# Replacements in a minibinder against a CheW-like protein

The target is a CheW-like domain-containing protein from Moraxellaceae.

Target sequence: MAARGFIELLRLADYGRQRQQGGQENQNTRWSGIAFRFAGYQFVAPLGEVAEVMPVPGSTTIPSAKSWMRGLANVRGRLLPLTDLALFLDLPETEVTRLSKVMIVDQPTNYGGVIVDQVMGIHHFNKQSYFSSNAQLPDALAQYTSGYFERHGQQWHVFLFSKLIQDQAYLNASA

Starting minibinder: SPEEFYEDMKQQMRRLFRMFPVENWGEILKLLAKILRQQFKDMGVSEETIERYVELLREEFRKELEEYLEEEEEENQ

A model of the two together, with the target as the first chain:
Amino acid sequence: MAARGFIELLRLADYGRQRQQGGQENQNTRWSGIAFRFAGYQFVAPLGEVAEVMPVPGSTTIPSAKSWMRGLANVRGRLLPLTDLALFLDLPETEVTRLSKVMIVDQPTNYGGVIVDQVMGIHHFNKQSYFSSNAQLPDALAQYTSGYFERHGQQWHVFLFSKLIQDQAYLNASA
Amino acid sequence: SPEEFYEDMKQQMRRLFRMFPVENWGEILKLLAKILRQQFKDMGVSEETIERYVELLREEFRKELEEYLEEEEEENQ
């Protein structure tokens, strides 16, 4: 499941090189993802990686859990582990505001929510604007990203939530 | 249906147990039981039946804990 999104990004990079050989662009060169902001950077998640976006719910704190494990939230009868991404990455804690959202990842083996600073909805990019490097991200963020799209002088880093929720550090919420 | 909700809850419990160490499993069970009672109450399930399902959830917890302890013993041999 997680490798599916990464493999698709690899195909995008390969497609861009082939286009430089003179191919005609059309509607199937479009790539779409969920755009969000976190820690002063702009990200886009592949559509298959995020099941739902919602306001940050109330949660129950779990004793002895790490500080980045905000707690467990009851989302329509399912307990959702909530991750404070800034604390998980050892970055300055960001305040939860009315703009904050939870990105819900719902995969056969993992179910979790990640708090981000803002979600701007579905954005569309030209596949040819994709670059496979992450030159302008701190290492803490870059480890979960796979390149970026350039649009109007801005970089939109591709964030792989599947990579995050499979990380051993994420799977161990105990303090 | 109540049965479908309960089966989903068992799967939730197993997923959470993968994520949290055994020290936290008791608190997770308490949270799940609270949700089960409230949801079944909202569905109009009798108190007697609610407590039956809560006990079934506790039995499932005990099975998971026993499996965890058996695996730990095998790893320490």

Every structure and change in binding here comes from computation, not experiment.

## Mutant 1

Q: The parent, meaning the best design so far, receives M to T at position 19, F to Y at 20 and L to T at 32. Its M19 and F20 cover target residues including I62, M69 and P81, while L32 meets target L79. What happens?

A: The mutant is predicted to diminish binding greatly, and has no reliable pose. Two small, polar threonines probably cover this hydrophobic surface poorly.

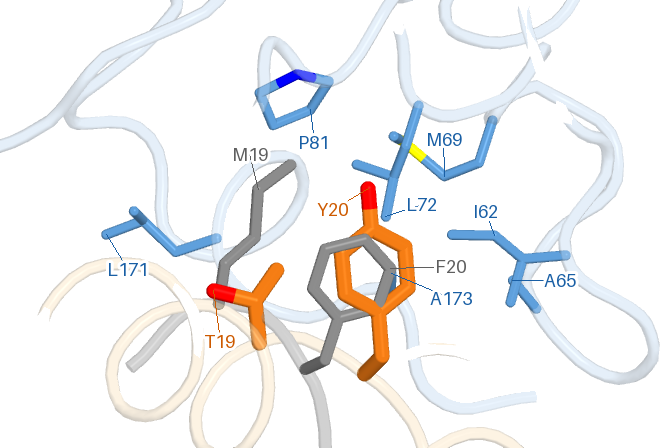
Positions 19 and 20 near target I62, M69 and P81, with old side chains gray, new ones orange and the target blue. The close-ups each come from a single predicted structure, whose polar contacts are dashed; the description keeps to bonds found in a majority of the models.

## Mutant 2

Q: What about Q to R at position 12, P to Y at 21 and I to Y at 28? Q12 touches target R78 and hydrogen-bonds to L79's backbone, P21 meets S174, and I28 grazes L72 and L79.

A: Predicted binding falls sharply, and placement becomes uncertain. The arginine may repel target R78, or the tyrosines may crowd the interface.

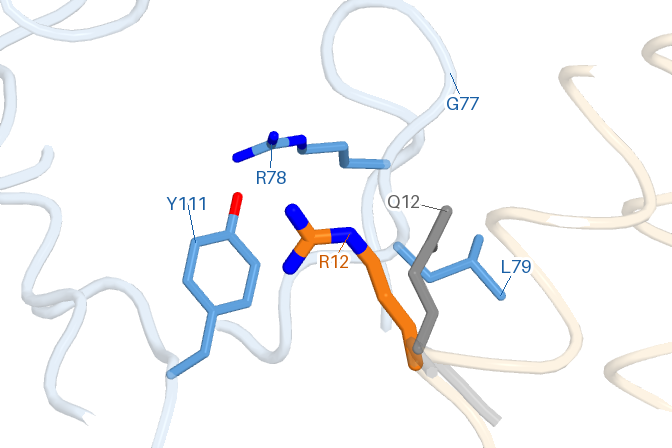
Q to R at position 12, beside target R78 and L79.

## Mutant 3

Q: Q12 lies against target R78, M19 against M69, P81 and Y170, and L31 against T60, L72 and L79. How do Q to L at position 12, M to F at 19 and L to I at 31 fare?

A: They are predicted to diminish binding severely. No dependable pose emerges, suggesting that hydrophobicity cannot substitute for shape or for glutamine's hydrogen bond.

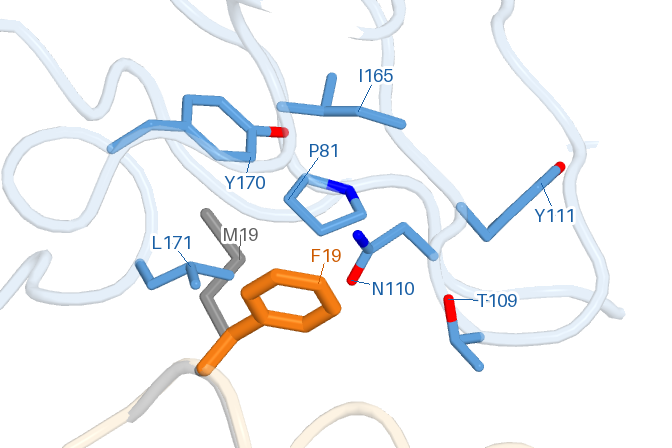
M to F at position 19, overlaid on the parent's pose near target P81 and Y170.

## Mutant 4

Q: What follows from D to Q at position 8, M to Y at 19 and N to W at 24? D8 skims target R78, M19 fills its hydrophobic site, and N24 touches I62 and hydrogen-bonds to P63's backbone.

A: A large loss of binding is predicted, with no settled pose. The rigid rings may not fit where flexible side chains do.

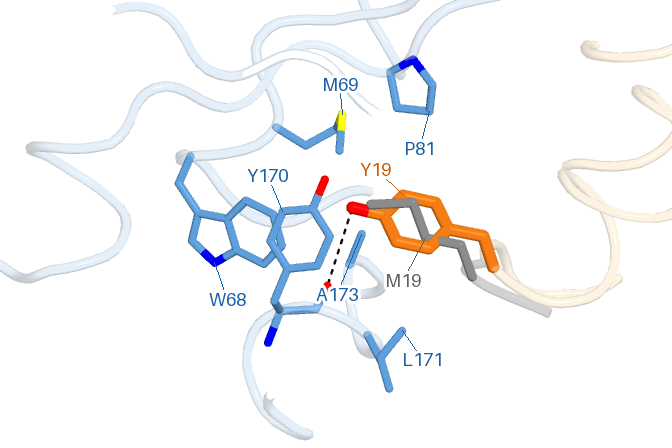
M to Y at position 19, near target M69, P81 and Y170.

## Mutant 5

Q: R15 sits near the like-charged target R78, L16 contacts L79 and P81, and I28 grazes L72. What do R to H at position 15, L to R at 16 and I to L at 28 do?

A: They are predicted to diminish binding. R16 hydrogen-bonds to target L79's backbone and touches P81 and Y111, but puts positive charge beside R78 again, a plausible cost. H15 and L28 make only glancing contact, and binder L31 loses T60.

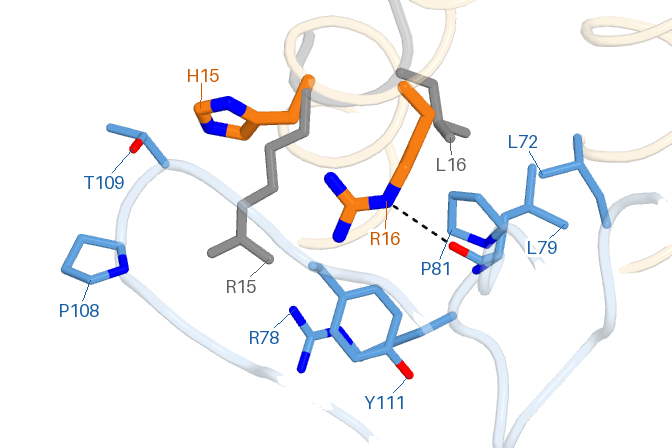
Replacements at positions 15 and 16, near target R78, L79 and P81.

## Mutant 6

Q: Consider F to L at position 5, F to Y at 20 and L to R at 32. F5 touches target G77; F20 meets I62, M69, L72 and A173; L32 meets L79. What changes?

A: Predicted binding weakens. L5 loses contact, and R32 trades target L79 for a hydrogen bond to G77's backbone, so lost hydrophobic contact may be responsible. Y20 stays seated, exchanging A173 for A65, so this tyrosine alone is unlikely to explain mutant 1.

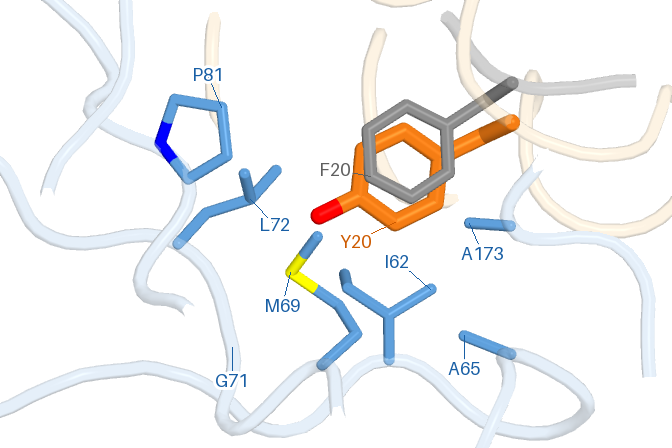
F to Y at position 20, among target I62, A65, M69 and L72.

## Mutant 7

Q: R15 neighbors target R78, F20 occupies the I62 and L72 patch, and E27 brushes P63. What of R to V at position 15, F to L at 20 and E to K at 27?

A: The combination is predicted to diminish binding greatly, leaving the pose unresolved. Leucine may underfill the ring's site.

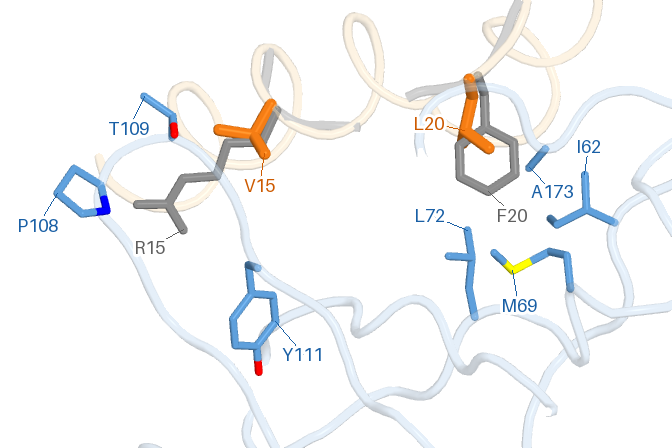
Replacements at positions 15 and 20, overlaid on the parent's pose near target I62, L72 and T109.

## Mutant 8

Q: How do F to V at position 20, I to E at 28 and I to T at 35 fare? F20 and, lightly, I28 touch target L72, while I35 meets N74, G77 and L79.

A: Binding is predicted to drop steeply, and no pose is trustworthy. All three replacements remove hydrophobic surface, which likely matters here.

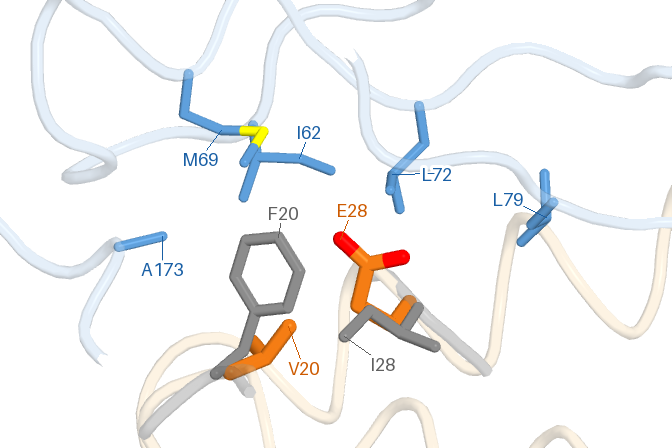
Replacements at positions 20 and 28, overlaid on the parent's pose near target L72 and L79.

## Mutant 9

Q: N24 touches target I62 and hydrogen-bonds to P63's backbone. What does N to M at position 24 do alone?

A: Predicted binding is essentially unchanged, so the parent stays. M24 rests against target I62, S64 and A65, perhaps offsetting the lost bond.

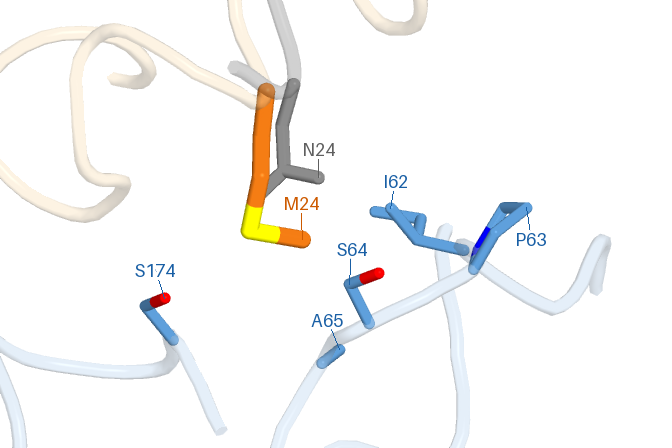
N to M at position 24, beside target I62, P63, S64 and A65.

## Mutant 10

Q: What comes of R to Q at position 15, R to Y at 18 and F to V at 20? R15 lies near target R78, R18 hydrogen-bonds to T109's backbone, and F20 fills its hydrophobic patch.

A: Together they are predicted to diminish binding heavily, with no credible pose. Shrinking position 20 is again a suspect.

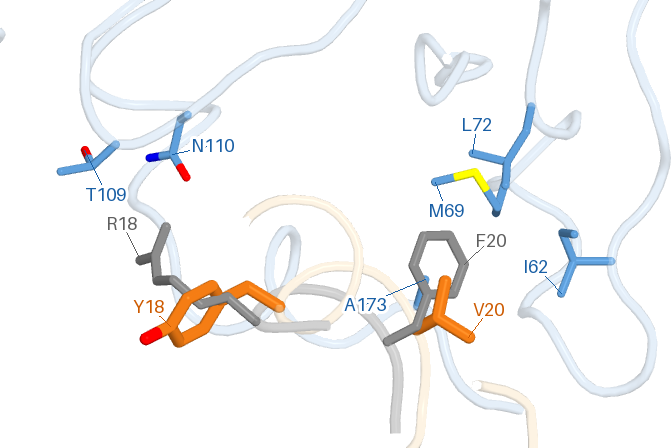
Replacements at positions 18 and 20, overlaid on the parent's pose near target T109, I62 and L72.

## Mutant 11

Q: E27, in the binder's second helix, only brushes target P63. What does E to I at position 27 do?

A: It is predicted to boost binding, and this mutant becomes the parent. I27 settles against target P63, and binder M19 gains A173. A nonpolar side chain probably suits the proline ring better than a carboxylate does.

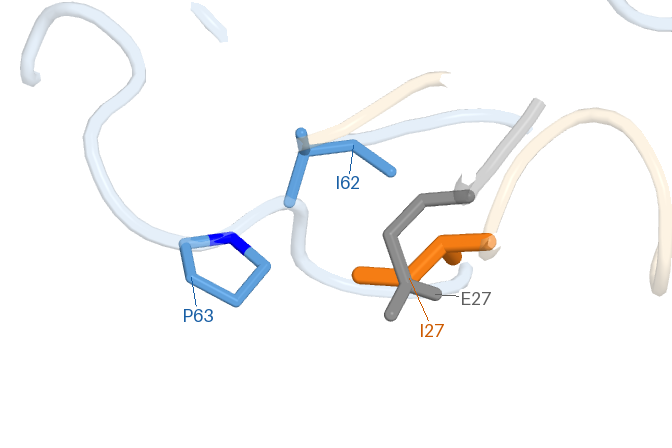
E to I at position 27, beside target I62 and P63.

## Mutant 12

Q: E51, in the third helix, has no lasting target contact. What about E to D at position 51?

A: Predicted binding holds level, and the replacement is not kept. D51 retains the charge and likewise stays off the interface.

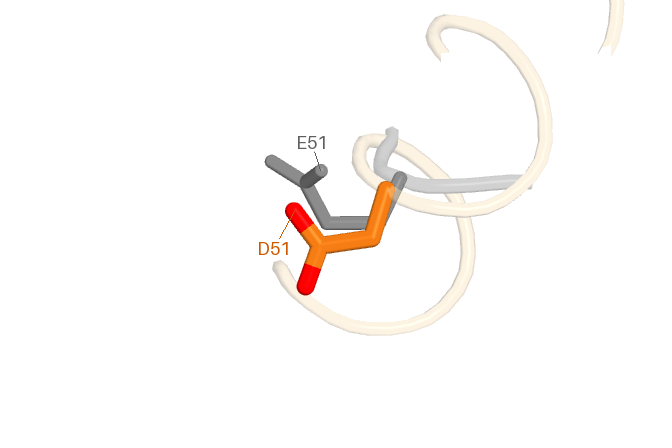
E to D at position 51, with no target residue nearby.

## Mutant 13

Q: L16, in the first helix, rests on target L79. How does L to P at position 16 fare?

A: The replacement is predicted to diminish binding. P16 loses contact and binder Q12 loses its hydrogen bond, although I28 gains target L72. Proline probably distorts the helix while removing leucine's hydrophobic reach.

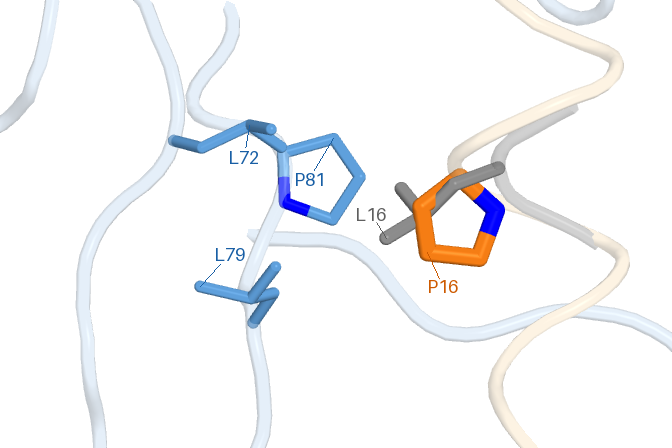
L to P at position 16, near target L72, L79 and P81.

## Mutant 14

Q: What follows from Q to E at position 11, R to K at 18 and E to Q at 59? In this parent, R18 skims target L171, and the other two make no stable contact.

A: The trio is predicted to boost binding and is carried forward. Contacts remain as before, so they do not explain the gain.

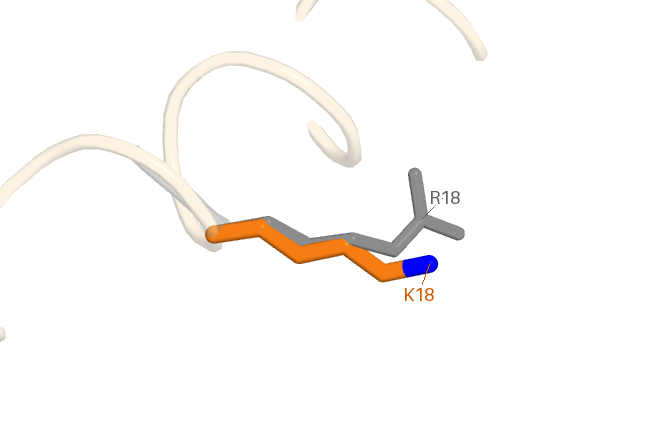
R to K at position 18, with no target residue close enough to draw.

## Mutant 15

Q: F20 now contacts target I62, A65, M69, L72 and A173, while L32 and I35 share L79. What of F to H at position 20, L to V at 32 and I to L at 35?

A: A major decline in binding is predicted, without a definite pose. Histidine's ring may be too small and polar, and the other replacements reshape the surface facing target L79.

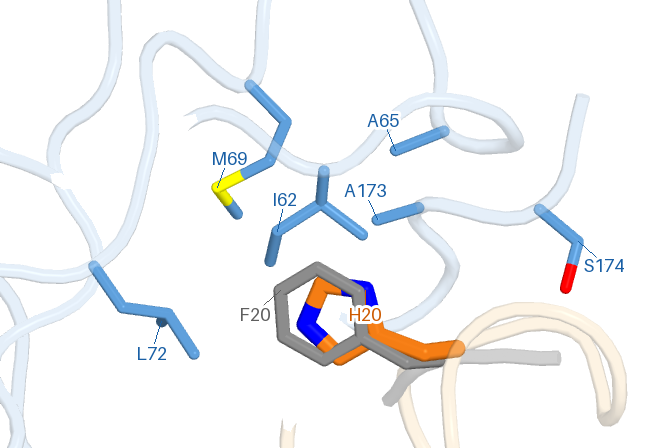
F to H at position 20, near target I62, M69, L72 and A173.

## Mutant 16

Q: What do E to K at position 23, N to S at 24 and R to E at 52 do? N24 touches target I62 and hydrogen-bonds to P63's backbone, while E23 and R52 lack lasting contacts.

A: They are predicted to boost binding, giving a new parent. K23 reaches target S64, S24 keeps the hydrogen bond but leaves I62, and E52 stays clear. Binder Q39 loses a contact with G77. The fit along the target loop may improve, though no replacement is tested alone.

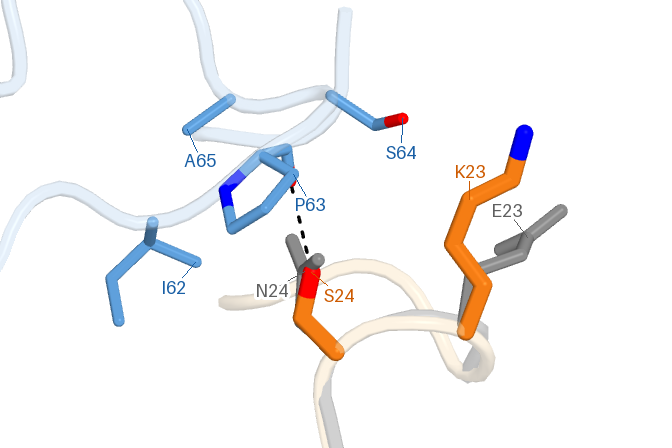
Replacements at positions 23 and 24, along target I62, P63, S64 and A65.

## Mutant 17

Q: G26, in the second helix, makes no stable target contact. What about G to K at position 26?

A: Predicted binding stays about the same, and the parent is retained. K26 also remains clear of the target.

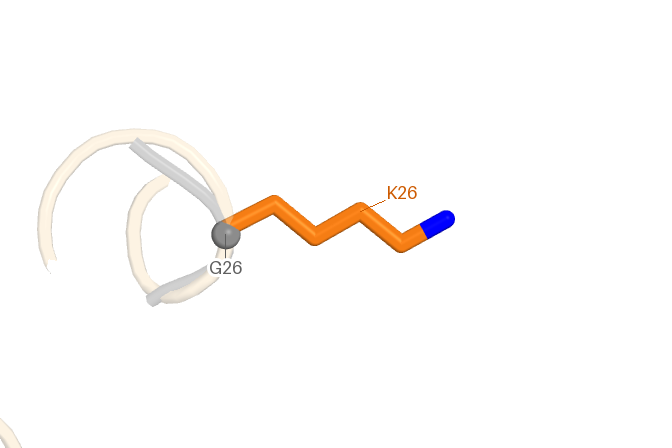
G to K at position 26, with no target residue nearby.

## What this target wants

The best design is mutant 16, which also carries the replacements of mutants 11 and 14. It is predicted to bind far better than the start, through a confidently modelled interface.

Final sequence: SPEEFYEDMKEQMRRLFKMFPVKSWGIILKLLAKILRQQFKDMGVSEETIEEYVELLRQEFRKELEEYLEEEEEENQ

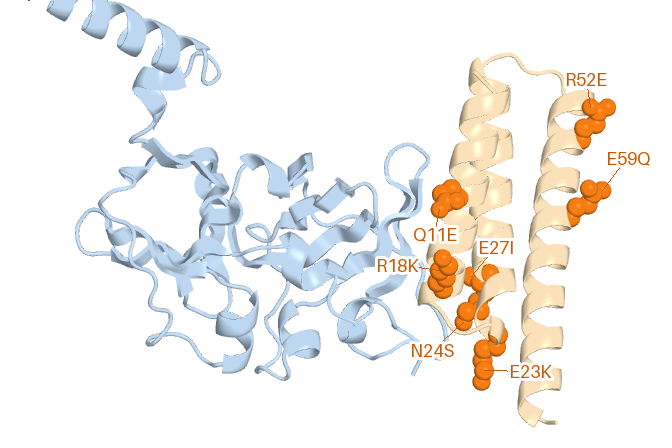
The final complex, with the target pale blue, the binder pale orange and changed side chains as orange spheres.

The predictions favor a hydrophobic center: flexible M19 against target W68, P81, Y170 and A173, and a large ring, F20, against I62, A65, M69 and L72. Aliphatic binder residues L16, L31, L32 and I35 surround target L79, and I28 meets L72. Most of this evidence comes from combined replacements, so individual preferences remain inferences.

At the rim, the predictions favor nonpolar I27 against target P63, the only gain traced to one replacement. Binder Q12, R15 and S24 hydrogen-bond to the backbone of target L79, P108 and P63, though position 24 also tolerates methionine. Binder P21 and K23 meet target S64.

The predictions disfavor proline at binder position 16, and probably also added positive charge near target R78, threonine or rings at 19, smaller side chains at 20, and polar replacements at 28, 32 or 35.